# Antibody Fv designs against a Gammaproteobacteria DUF493 domain-containing protein

Target sequence: MNSKTPPDQTCSQDGFDLIDYPCDFAFKALCRVDKSAAESASEVMRQLVLAHVPESSLIETHVNQSRTGKFESVTLTVHLTAREELEAIYRSVSASPLVVMTL

Starting antibody, numbered sequentially along each chain: VH: QVQLVQSGAEVKKPGASVKVSCKASGYTFILDRIHWVRQAPGQGLEWMGWILILIGDTNFAQIFQGRVTLTRDTSISTAYMDLNRLKSDDTAVYYCARVAYQRSELSISGMDVWGAGTTVTVSS VL: DIQMTQSPSSLSASVGDRVTITCQASQDVIKFLNWYQQQPGKAPKLLIYDASKLHTGVPSRFSGSGSGTDFTFTISSLQPEDIGTYYCQQALGTYTFGGGTKLEIK

Computed backbone of the complex, before any changes:
Amino acid sequence: MNSKTPPDQTCSQDGFDLIDYPCDFAFKALCRVDKSAAESASEVMRQLVLAHVPESSLIETHVNQSRTGKFESVTLTVHLTAREELEAIYRSVSASPLVVMTL
Amino acid sequence: QVQLVQSGAEVKKPGASVKVSCKASGYTFILDRIHWVRQAPGQGLEWMGWILILIGDTNFAQIFQGRVTLTRDTSISTAYMDLNRLKSDDTAVYYCARVAYQRSELSISGMDVWGAGTTVTVSS
Amino acid sequence: DIQMTQSPSSLSASVGDRVTITCQASQDVIKFLNWYQQQPGKAPKLLIYDASKLHTGVPSRFSGSGSGTDFTFTISSLQPEDIGTYYCQQALGTYTFGGGTKLEIK
Repeated sequence: MNSKTPPDQTCSQDGFDLIDYPCDFAFKALCRVDKSAAESASEVMRQLVLAHVPESSLIETHVNQSRTGKFESVTLTVHLTAREELEAIYRSVSASPLVVMTL
Repeated sequence: QVQLVQSGAEVKKPGASVKVSCKASGYTFILDRIHWVRQAPGQGLEWMGWILILIGDTNFAQIFQGRVTLTRDTSISTAYMDLNRLKSDDTAVYYCARVAYQRSELSISGMDVWGAGTTVTVSS
Repeated sequence: DIQMTQSPSSLSASVGDRVTITCQASQDVIKFLNWYQQQPGKAPKLLIYDASKLHTGVPSRFSGSGSGTDFTFTISSLQPEDIGTYYCQQALGTYTFGGGTKLEIK
């Protein structure tokens, strides 16, 4: 038995309700840029994710800015253990006023 | 092969409501969105809204806000569009369409799978 | 909601012609713009997404370009089967269609 290797480092994209847990999932959100805000979109998105999973489950954060700087995508790679975590994160991220849409 | 099968044609009177179903078969990923698009006779395409299958989250075109309700039943892979307070100019073909979840890169897919459409006729 | 202005509303061209259709968004939509073809009596068919990416199975004579607010769709050499109405669509949160371009063969 290989207890050191997760069963699946990325979630399956096949079929309805066919995501195998645990997995590493990339949450992507297209966000508005507000240079006057106290916190960046990535800081806000990290806080929303960490409300549902431990810090050790948040593996990576990437930000890509649009050419005009008006928008940025925030990608958060999260180790998920159950569908409930996926749903909770999507609800929190989708509800944020910074988020134009999840990707 | 993903297919979207829509419910049959409806004839309604002004003031009534209509509920159109859209059953997905084949692979429909929990993170896909189902969109609703209508087309009045001789007219262009009009986007109504989308529903995210995973959590039932929705977004609507402003002109439909308050009149359209989008729901889904994941146990039978079916999305629904309810339009209330029907008027004669709501006569149209109503399509459902799938926008697939994009796993990698900054990308937003298009409507790559469409239902055949449901004709809704509103007449007195 | 973001408004999409599509031009021309109709055009007539000969087989082999280069055809160009434009769309203008009322706000910056980055590259999130799709193009569809609809033949009479049929559901629309996706041709291009992300402004320039060809959907699987779509012939290479179809192409798209642009970003921000101004977008162009091109058929490099018109074929008889390309008859129909073409629609652009922005996909930034909402999914507004342009008014369509009816393409006829002379």

All structures and effects described here were computed, not measured, and may not reflect real binding.

## 1. Heavy-chain F29R/Q102P

Heavy-chain F29R/Q102P diminished predicted binding relative to the starting design. In CDR-H1, F29 had rested against target S12, Q13 and I19, whereas the charged arginine found no stable partner. In CDR-H3, proline kept the backbone hydrogen bond to target K28 and added contact with L103. Heavy-chain I30 and Y101 also lost target R83 and F25, respectively. Either substitution could have been responsible.

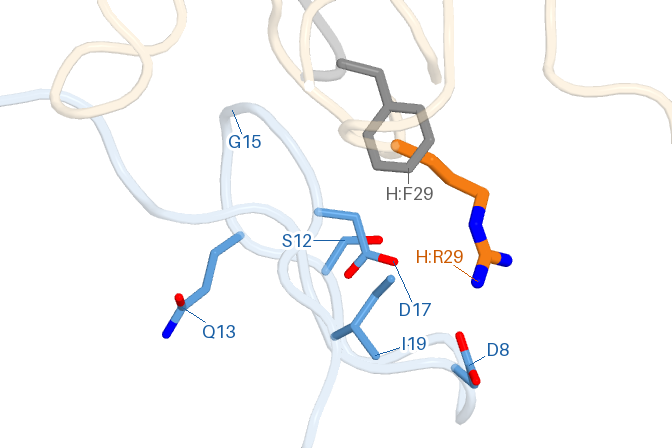
Heavy-chain F29R near target S12, Q13 and I19, with the old side chain gray, the new one orange and target residues blue. Each close-up shows one of several predicted models, with close polar atoms joined by dashes; some don't hold up in repeat predictions, and the text doesn't count them.

## 2. Light-chain L92F/G93R

Light-chain L92F/G93R, in CDR-L3, kept predicted affinity about the same. Phenylalanine retained the leucine's contacts with target F71 and V100 and reached L30. Arginine lay against target V100 and M101, which glycine had only grazed, and hydrogen-bonded to the V100 backbone. Losses elsewhere, including heavy-chain I30 against target R83, may have offset these additions. The starting design was kept.

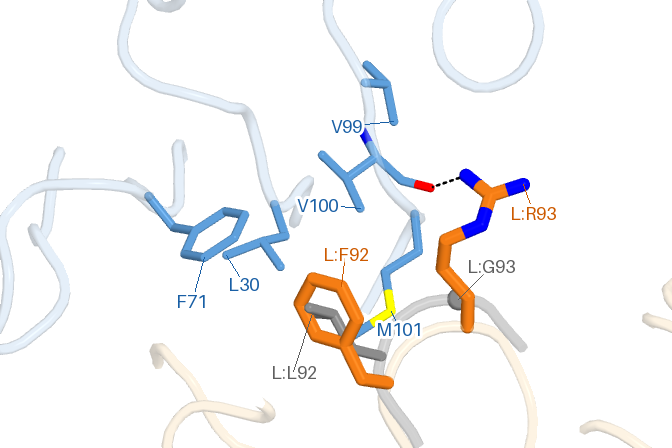
Light-chain L92F/G93R beside target L30, F71, V100 and M101.

## 3. Heavy-chain F29L, light-chain Y95L

For heavy-chain F29L with light-chain Y95L, the binding prediction was no real change, and neither was kept. Leucine gave up the F29 contacts with target S12, Q13 and I19. In CDR-L3, Y95 had only brushed target M101, and its replacement made no lasting contact. Neither aromatic ring appeared essential.

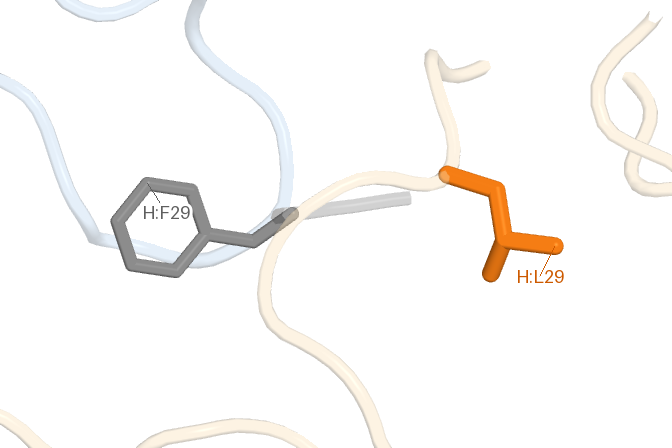
Heavy-chain F29L, with the old binder laid onto the new pose and no target residue near enough to draw.

## 4. Heavy-chain F29H, light-chain D28L

Heavy-chain F29H with light-chain D28L was evaluated next, and the prediction was strongly unfavorable. Histidine put a more polar ring where F29 had met target S12, Q13 and I19. In CDR-L1, leucine could not reproduce the aspartate's hydrogen bond to target T68. The complex could not be modelled reliably, so the cause remained unclear.

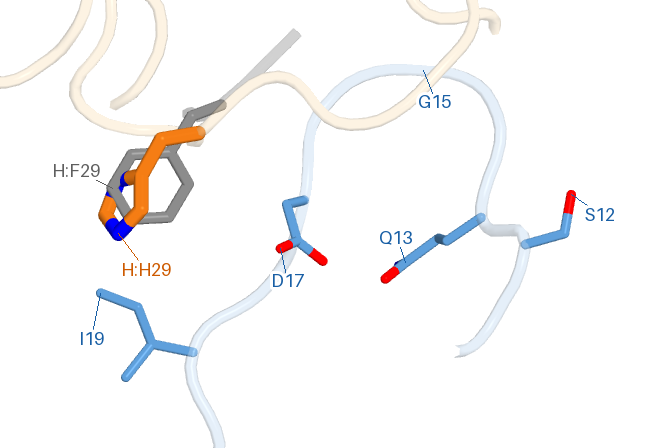
Heavy-chain F29H with target S12, Q13, G15, D17 and I19.

## 5. Heavy-chain I30T

Compared with the best design so far, heavy-chain I30T gave a large loss in predicted binding. This CDR-H1 isoleucine had packed against target F16 and the helix residue R83. Threonine met target D17 instead, and a hydrogen bond from light-chain framework S67 to target R67 disappeared. Threonine is branched like isoleucine but smaller and polar, so this lone substitution suggested a need for nonpolar bulk here.

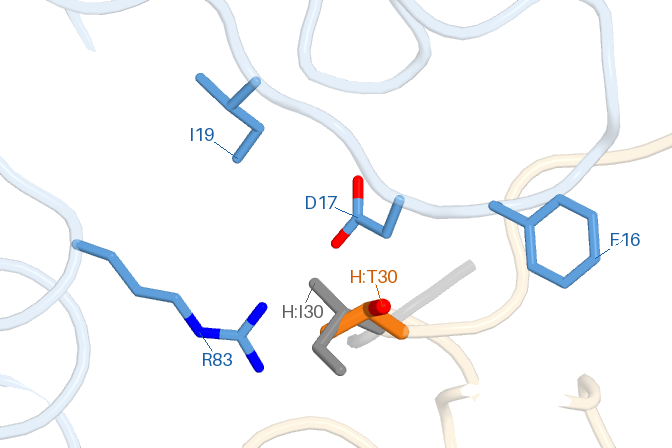
Heavy-chain I30T among target F16, D17, I19 and R83.

## 6. Heavy-chain F29W/I108V

Heavy-chain F29W/I108V enhanced predicted binding and became the best design so far. Tryptophan held none of the phenylalanine's contacts with target S12, Q13 and I19. In CDR-H3, the shorter valine stayed on target M101 but let go of L103. Heavy-chain L31 gained target I19 and lost Y90. These mostly subtractive changes did not explain the gain, and both substitutions were carried forward.

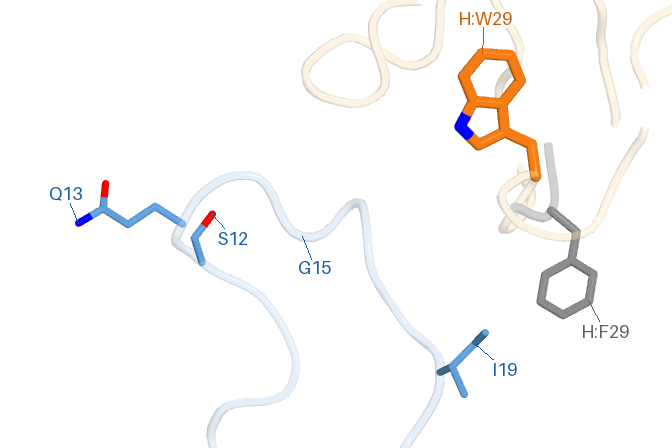
Heavy-chain F29W with target S12, Q13, G15 and I19.

## 7. Heavy-chain I30A/I55P

Heavy-chain I30A/I55P lowered predicted affinity sharply. Alanine traded the I30 contacts with target I19 and R83 for L18. In CDR-H2, proline kept target E87 and Y90 but lost R91, while heavy-chain L54 came away from target E87 and Y90. Heavy-chain R72 also ended up near the like-charged target R83. Lost bulk at heavy-chain 30 would fit the threonine result, though proline may also have distorted its loop.

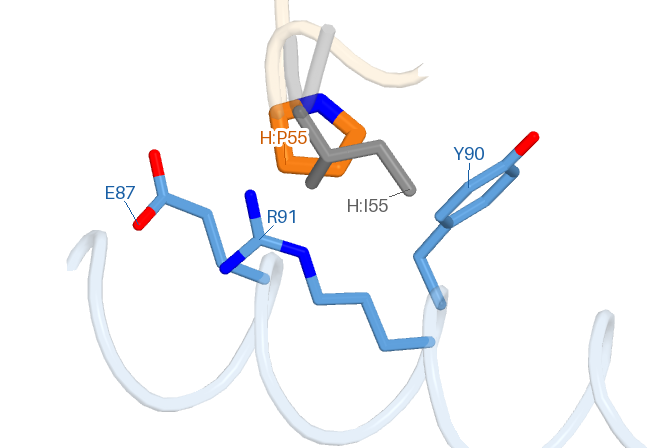
Heavy-chain I55P against target E87, Y90 and R91.

## 8. Heavy-chain S107G, light-chain I30F

The predicted effect of heavy-chain S107G with light-chain I30F was a loss. The CDR-H3 serine had only skimmed target L103, and glycine made no steady contact. In CDR-L1, isoleucine had sat against target L30 and F71, but phenylalanine merely grazed F71. Heavy-chain V108 lost target M101 too. The ring may have fitted this hydrophobic patch poorly, or glycine may have loosened CDR-H3.

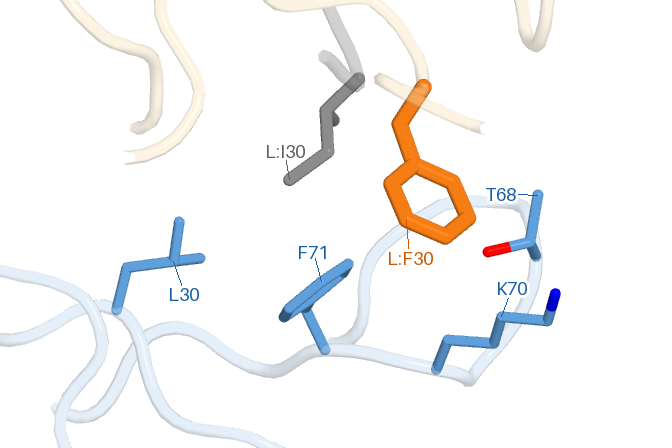
Light-chain I30F near target L30, T68, K70 and F71.

## 9. Heavy-chain I55Y, light-chain I30N

Heavy-chain I55Y with light-chain I30N was predicted to be highly unfavorable for binding. Tyrosine kept target Y90 and R91, hydrogen-bonded to R91 and reached F16, but lost E87. The polar asparagine kept target F71 and lost L30. The antibody shifted, separating heavy-chain I30 from target R83 and heavy-chain L54 from target E87. The new hydrogen bond apparently could not compensate for the disturbed packing.

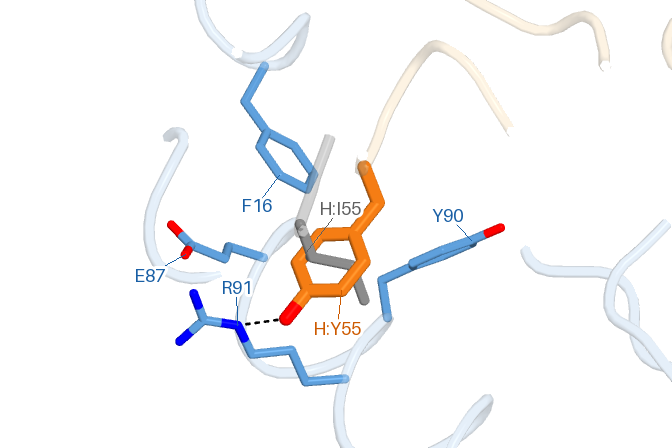
Heavy-chain I55Y with target F16, E87, Y90 and R91.

## 10. Heavy-chain V108S, light-chain L92E

Against the best design so far, heavy-chain V108S with light-chain L92E produced a steep drop in predicted binding. Valine had covered target M101, and leucine both V100 and M101. No dependable binding pose emerged for the variant. Placing a hydroxyl and a negative charge against these nonpolar strand residues probably removed hydrophobic contact, though the two effects were not separated.

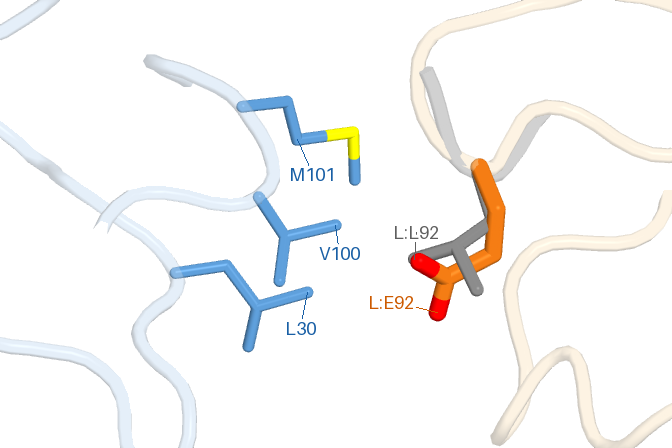
Light-chain L92E near target L30, V100 and M101, with the variant laid onto the earlier design's pose.

## 11. Heavy-chain S104L/L106P

Heavy-chain S104L/L106P left predicted binding essentially unaffected and was not kept. Both positions lie in CDR-H3. Leucine, like the serine it replaced, only brushed target K28. Proline exchanged the L106 packing on target S73 for glancing contact with K28, N64, S73 and L103. Neither original side chain seemed to contribute much.

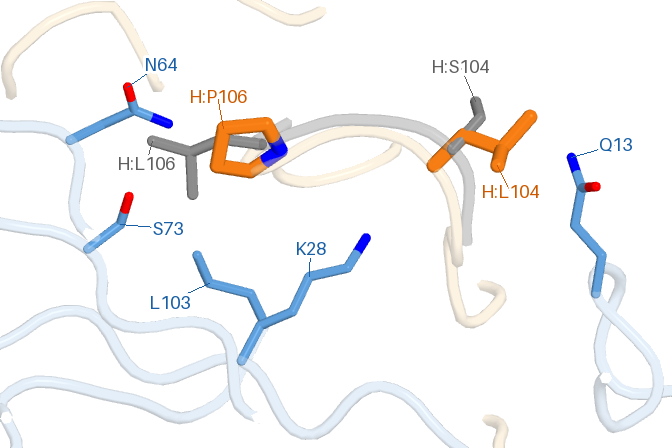
Heavy-chain S104L/L106P near target Q13, K28, N64, S73 and L103.

## 12. Heavy-chain L52F

Heavy-chain L52F raised predicted affinity and was carried forward in the best design so far. This CDR-H2 leucine had hardly reached target Y90, whereas phenylalanine packed against it. Heavy-chain R103 also gained a hydrogen bond to the target D24 backbone and contact with A26, and light-chain F32 met target L103. The larger aromatic side chain probably filled a gap beside the tyrosine ring.

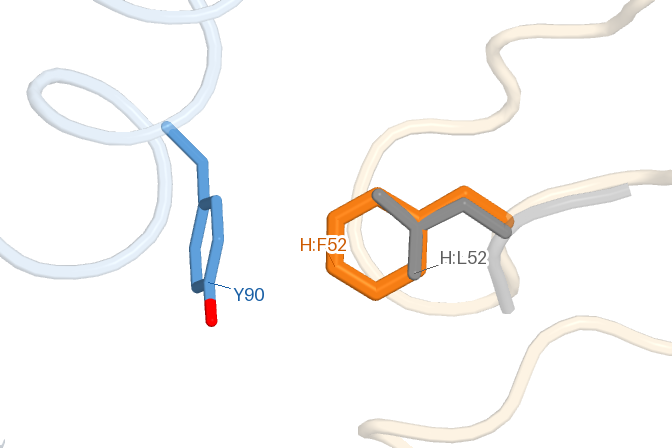
Heavy-chain L52F next to target Y90.

## 13. Heavy-chain I55L

For heavy-chain I55L, the binding prediction was about level, and isoleucine was retained. Leucine lay against the same target helix residues, E87, Y90 and R91. The two side chains match in size and hydrophobicity, so the exact branching appeared to matter little here.

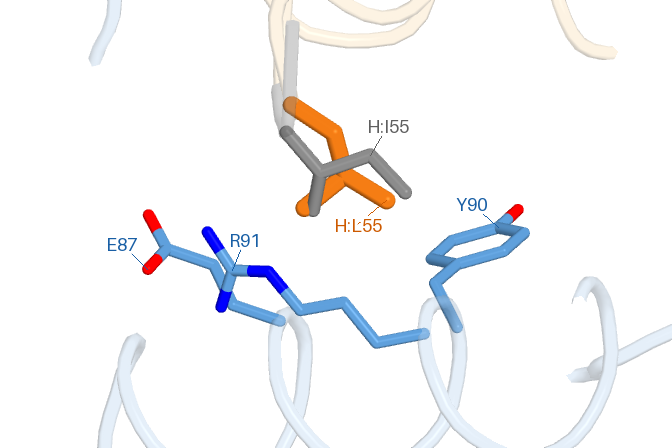
Heavy-chain I55L against target E87, Y90 and R91.

## 14. Heavy-chain L54E/Y101F

Heavy-chain L54E/Y101F was tested, and its predicted effect on binding was severely unfavorable. In CDR-H2, L54 had nestled against target L86, E87 and Y90. In CDR-H3, Y101 had packed on target F25 and hydrogen-bonded to the A26 backbone. The variant could not be placed with confidence. Glutamate may have been repelled by target E87, while phenylalanine lacked the hydroxyl that probably made the hydrogen bond.

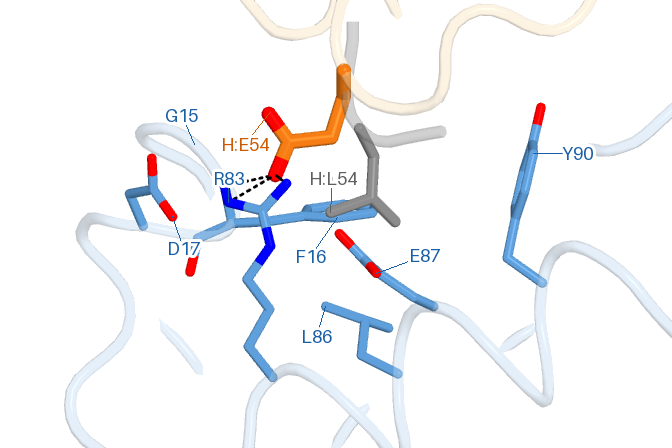
Heavy-chain L54E with target F16, R83, L86, E87 and Y90.

## 15. Heavy-chain L31R/L54F

Relative to the best design so far, heavy-chain L31R/L54F weakened predicted binding. In CDR-H1, arginine left target I19 and F25 for D14 and F16, stayed on Q13 and hydrogen-bonded to its backbone. Phenylalanine kept target L86, E87 and Y90 and added F16. The pose moved, and heavy-chain I30 and Y101 lost target R83 and F25, respectively. The bulkier pair may have pushed the antibody off its hydrophobic contacts.

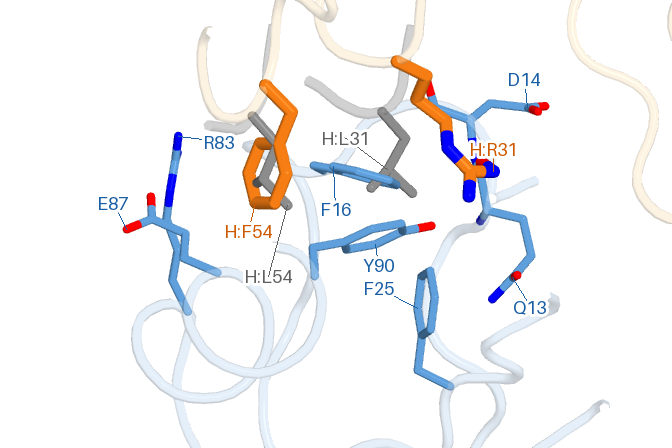
Heavy-chain L31R/L54F among target Q13, D14, F16, F25, E87 and Y90.

## 16. Heavy-chain L106F, light-chain D28E

Heavy-chain L106F with light-chain D28E strengthened predicted binding, and both entered the best design so far. Leucine had contacted target K28 and N64, while phenylalanine spread across K28, A29, L30, S73 and L103. Aspartate had by now only grazed target T68 and F71, but the longer glutamate hydrogen-bonded to T68 and packed on F71. Greater reach plausibly helped at both sites, although neither substitution was tested alone.

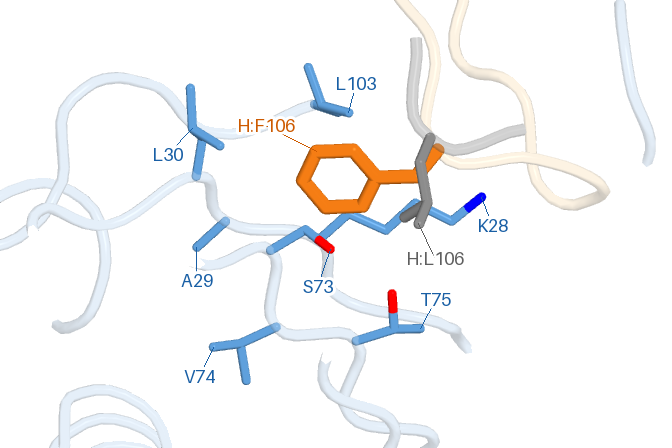
Heavy-chain L106F over target K28, A29, L30, S73 and L103.

## 17. Heavy-chain D57P/Y101V

Heavy-chain D57P/Y101V greatly reduced predicted affinity. The CDR-H2 aspartate had only skimmed target S94, and proline made no lasting contact. Valine lost the tyrosine's packing on target S12 and F25 and its hydrogen bond to the A26 backbone, merely brushing L103 as the pose shifted. Both variants lacking heavy-chain Y101 fared badly, which suggested an anchoring role, though each carried a second substitution.

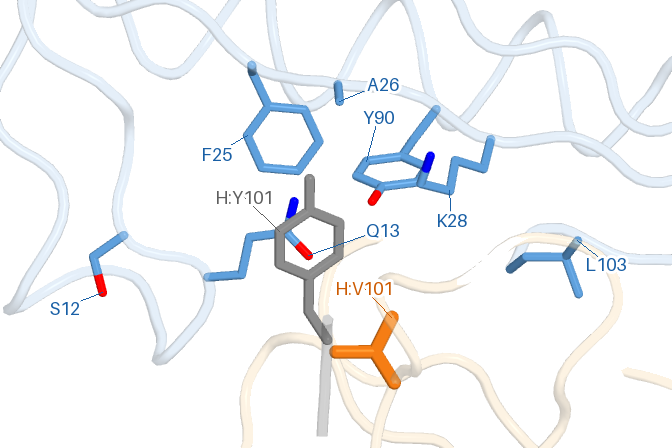
Heavy-chain Y101V with target S12, F25, A26 and L103.

## 18. Heavy-chain I55Q

The binding prediction for heavy-chain I55Q was a loss. Glutamine hydrogen-bonded to target R91 and the E87 backbone but gave up the isoleucine's packing on E87, Y90 and R91. Since leucine had been tolerated, this helix surface seemed to prefer nonpolar cover to hydrogen bonds, which carry the cost of shedding bound water.

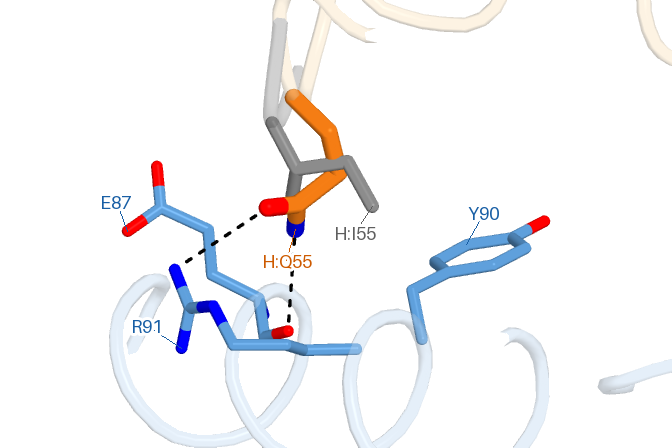
Heavy-chain I55Q beside target E87, Y90 and R91.

## Final design

Design 16 was the best overall and was predicted to bind far better than the starting antibody, with a confidently modelled interface. It carried heavy-chain F29W/L52F/L106F/I108V and light-chain D28E.

Final sequence: VH: QVQLVQSGAEVKKPGASVKVSCKASGYTWILDRIHWVRQAPGQGLEWMGWIFILIGDTNFAQIFQGRVTLTRDTSISTAYMDLNRLKSDDTAVYYCARVAYQRSEFSVSGMDVWGAGTTVTVSS VL: DIQMTQSPSSLSASVGDRVTITCQASQEVIKFLNWYQQQPGKAPKLLIYDASKLHTGVPSRFSGSGSGTDFTFTISSLQPEDIGTYYCQQALGTYTFGGGTKLEIK

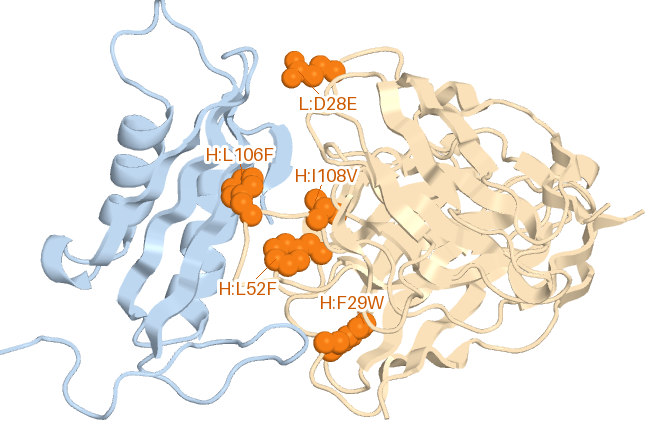
The final complex, with the target pale blue, the antibody pale orange and side chains that differ from the start as orange spheres.

## What the predictions favored

On the target helix spanning R83 to R91, the predictions favored nonpolar side chains: isoleucine at heavy-chain 30 against R83, phenylalanine at heavy-chain 52 against Y90, and isoleucine or leucine at heavy-chain 55. Single substitutions supported these three preferences. Leucine at heavy-chain 54 was supported only by paired changes.

Across the target strands, the evidence also came from pairs. It favored tyrosine at heavy-chain 101 against target F25 and the A26 backbone, and phenylalanine at heavy-chain 106 over target K28 to L30. Target L30, F71, V100 and M101 suited hydrophobic partners at heavy-chain 108 and light-chain 30 and 92, with light-chain E28 reaching target T68 nearby. Hydrogen bonds from CDR-H3 to target D14, D24 and K28, and from heavy-chain R33 to target T102, supplied further polar contacts, though their importance was not isolated.

The predictions argued against shrinking heavy-chain I30, replacing heavy-chain Y101, and putting polar or charged groups on the hydrophobic patches. Extra bulk looked useful where a side chain had fallen short of the target, but designs that enlarged the already seated heavy-chain L54, heavy-chain I55 or light-chain I30 fared worse. New hydrogen bonds did not make up for lost packing.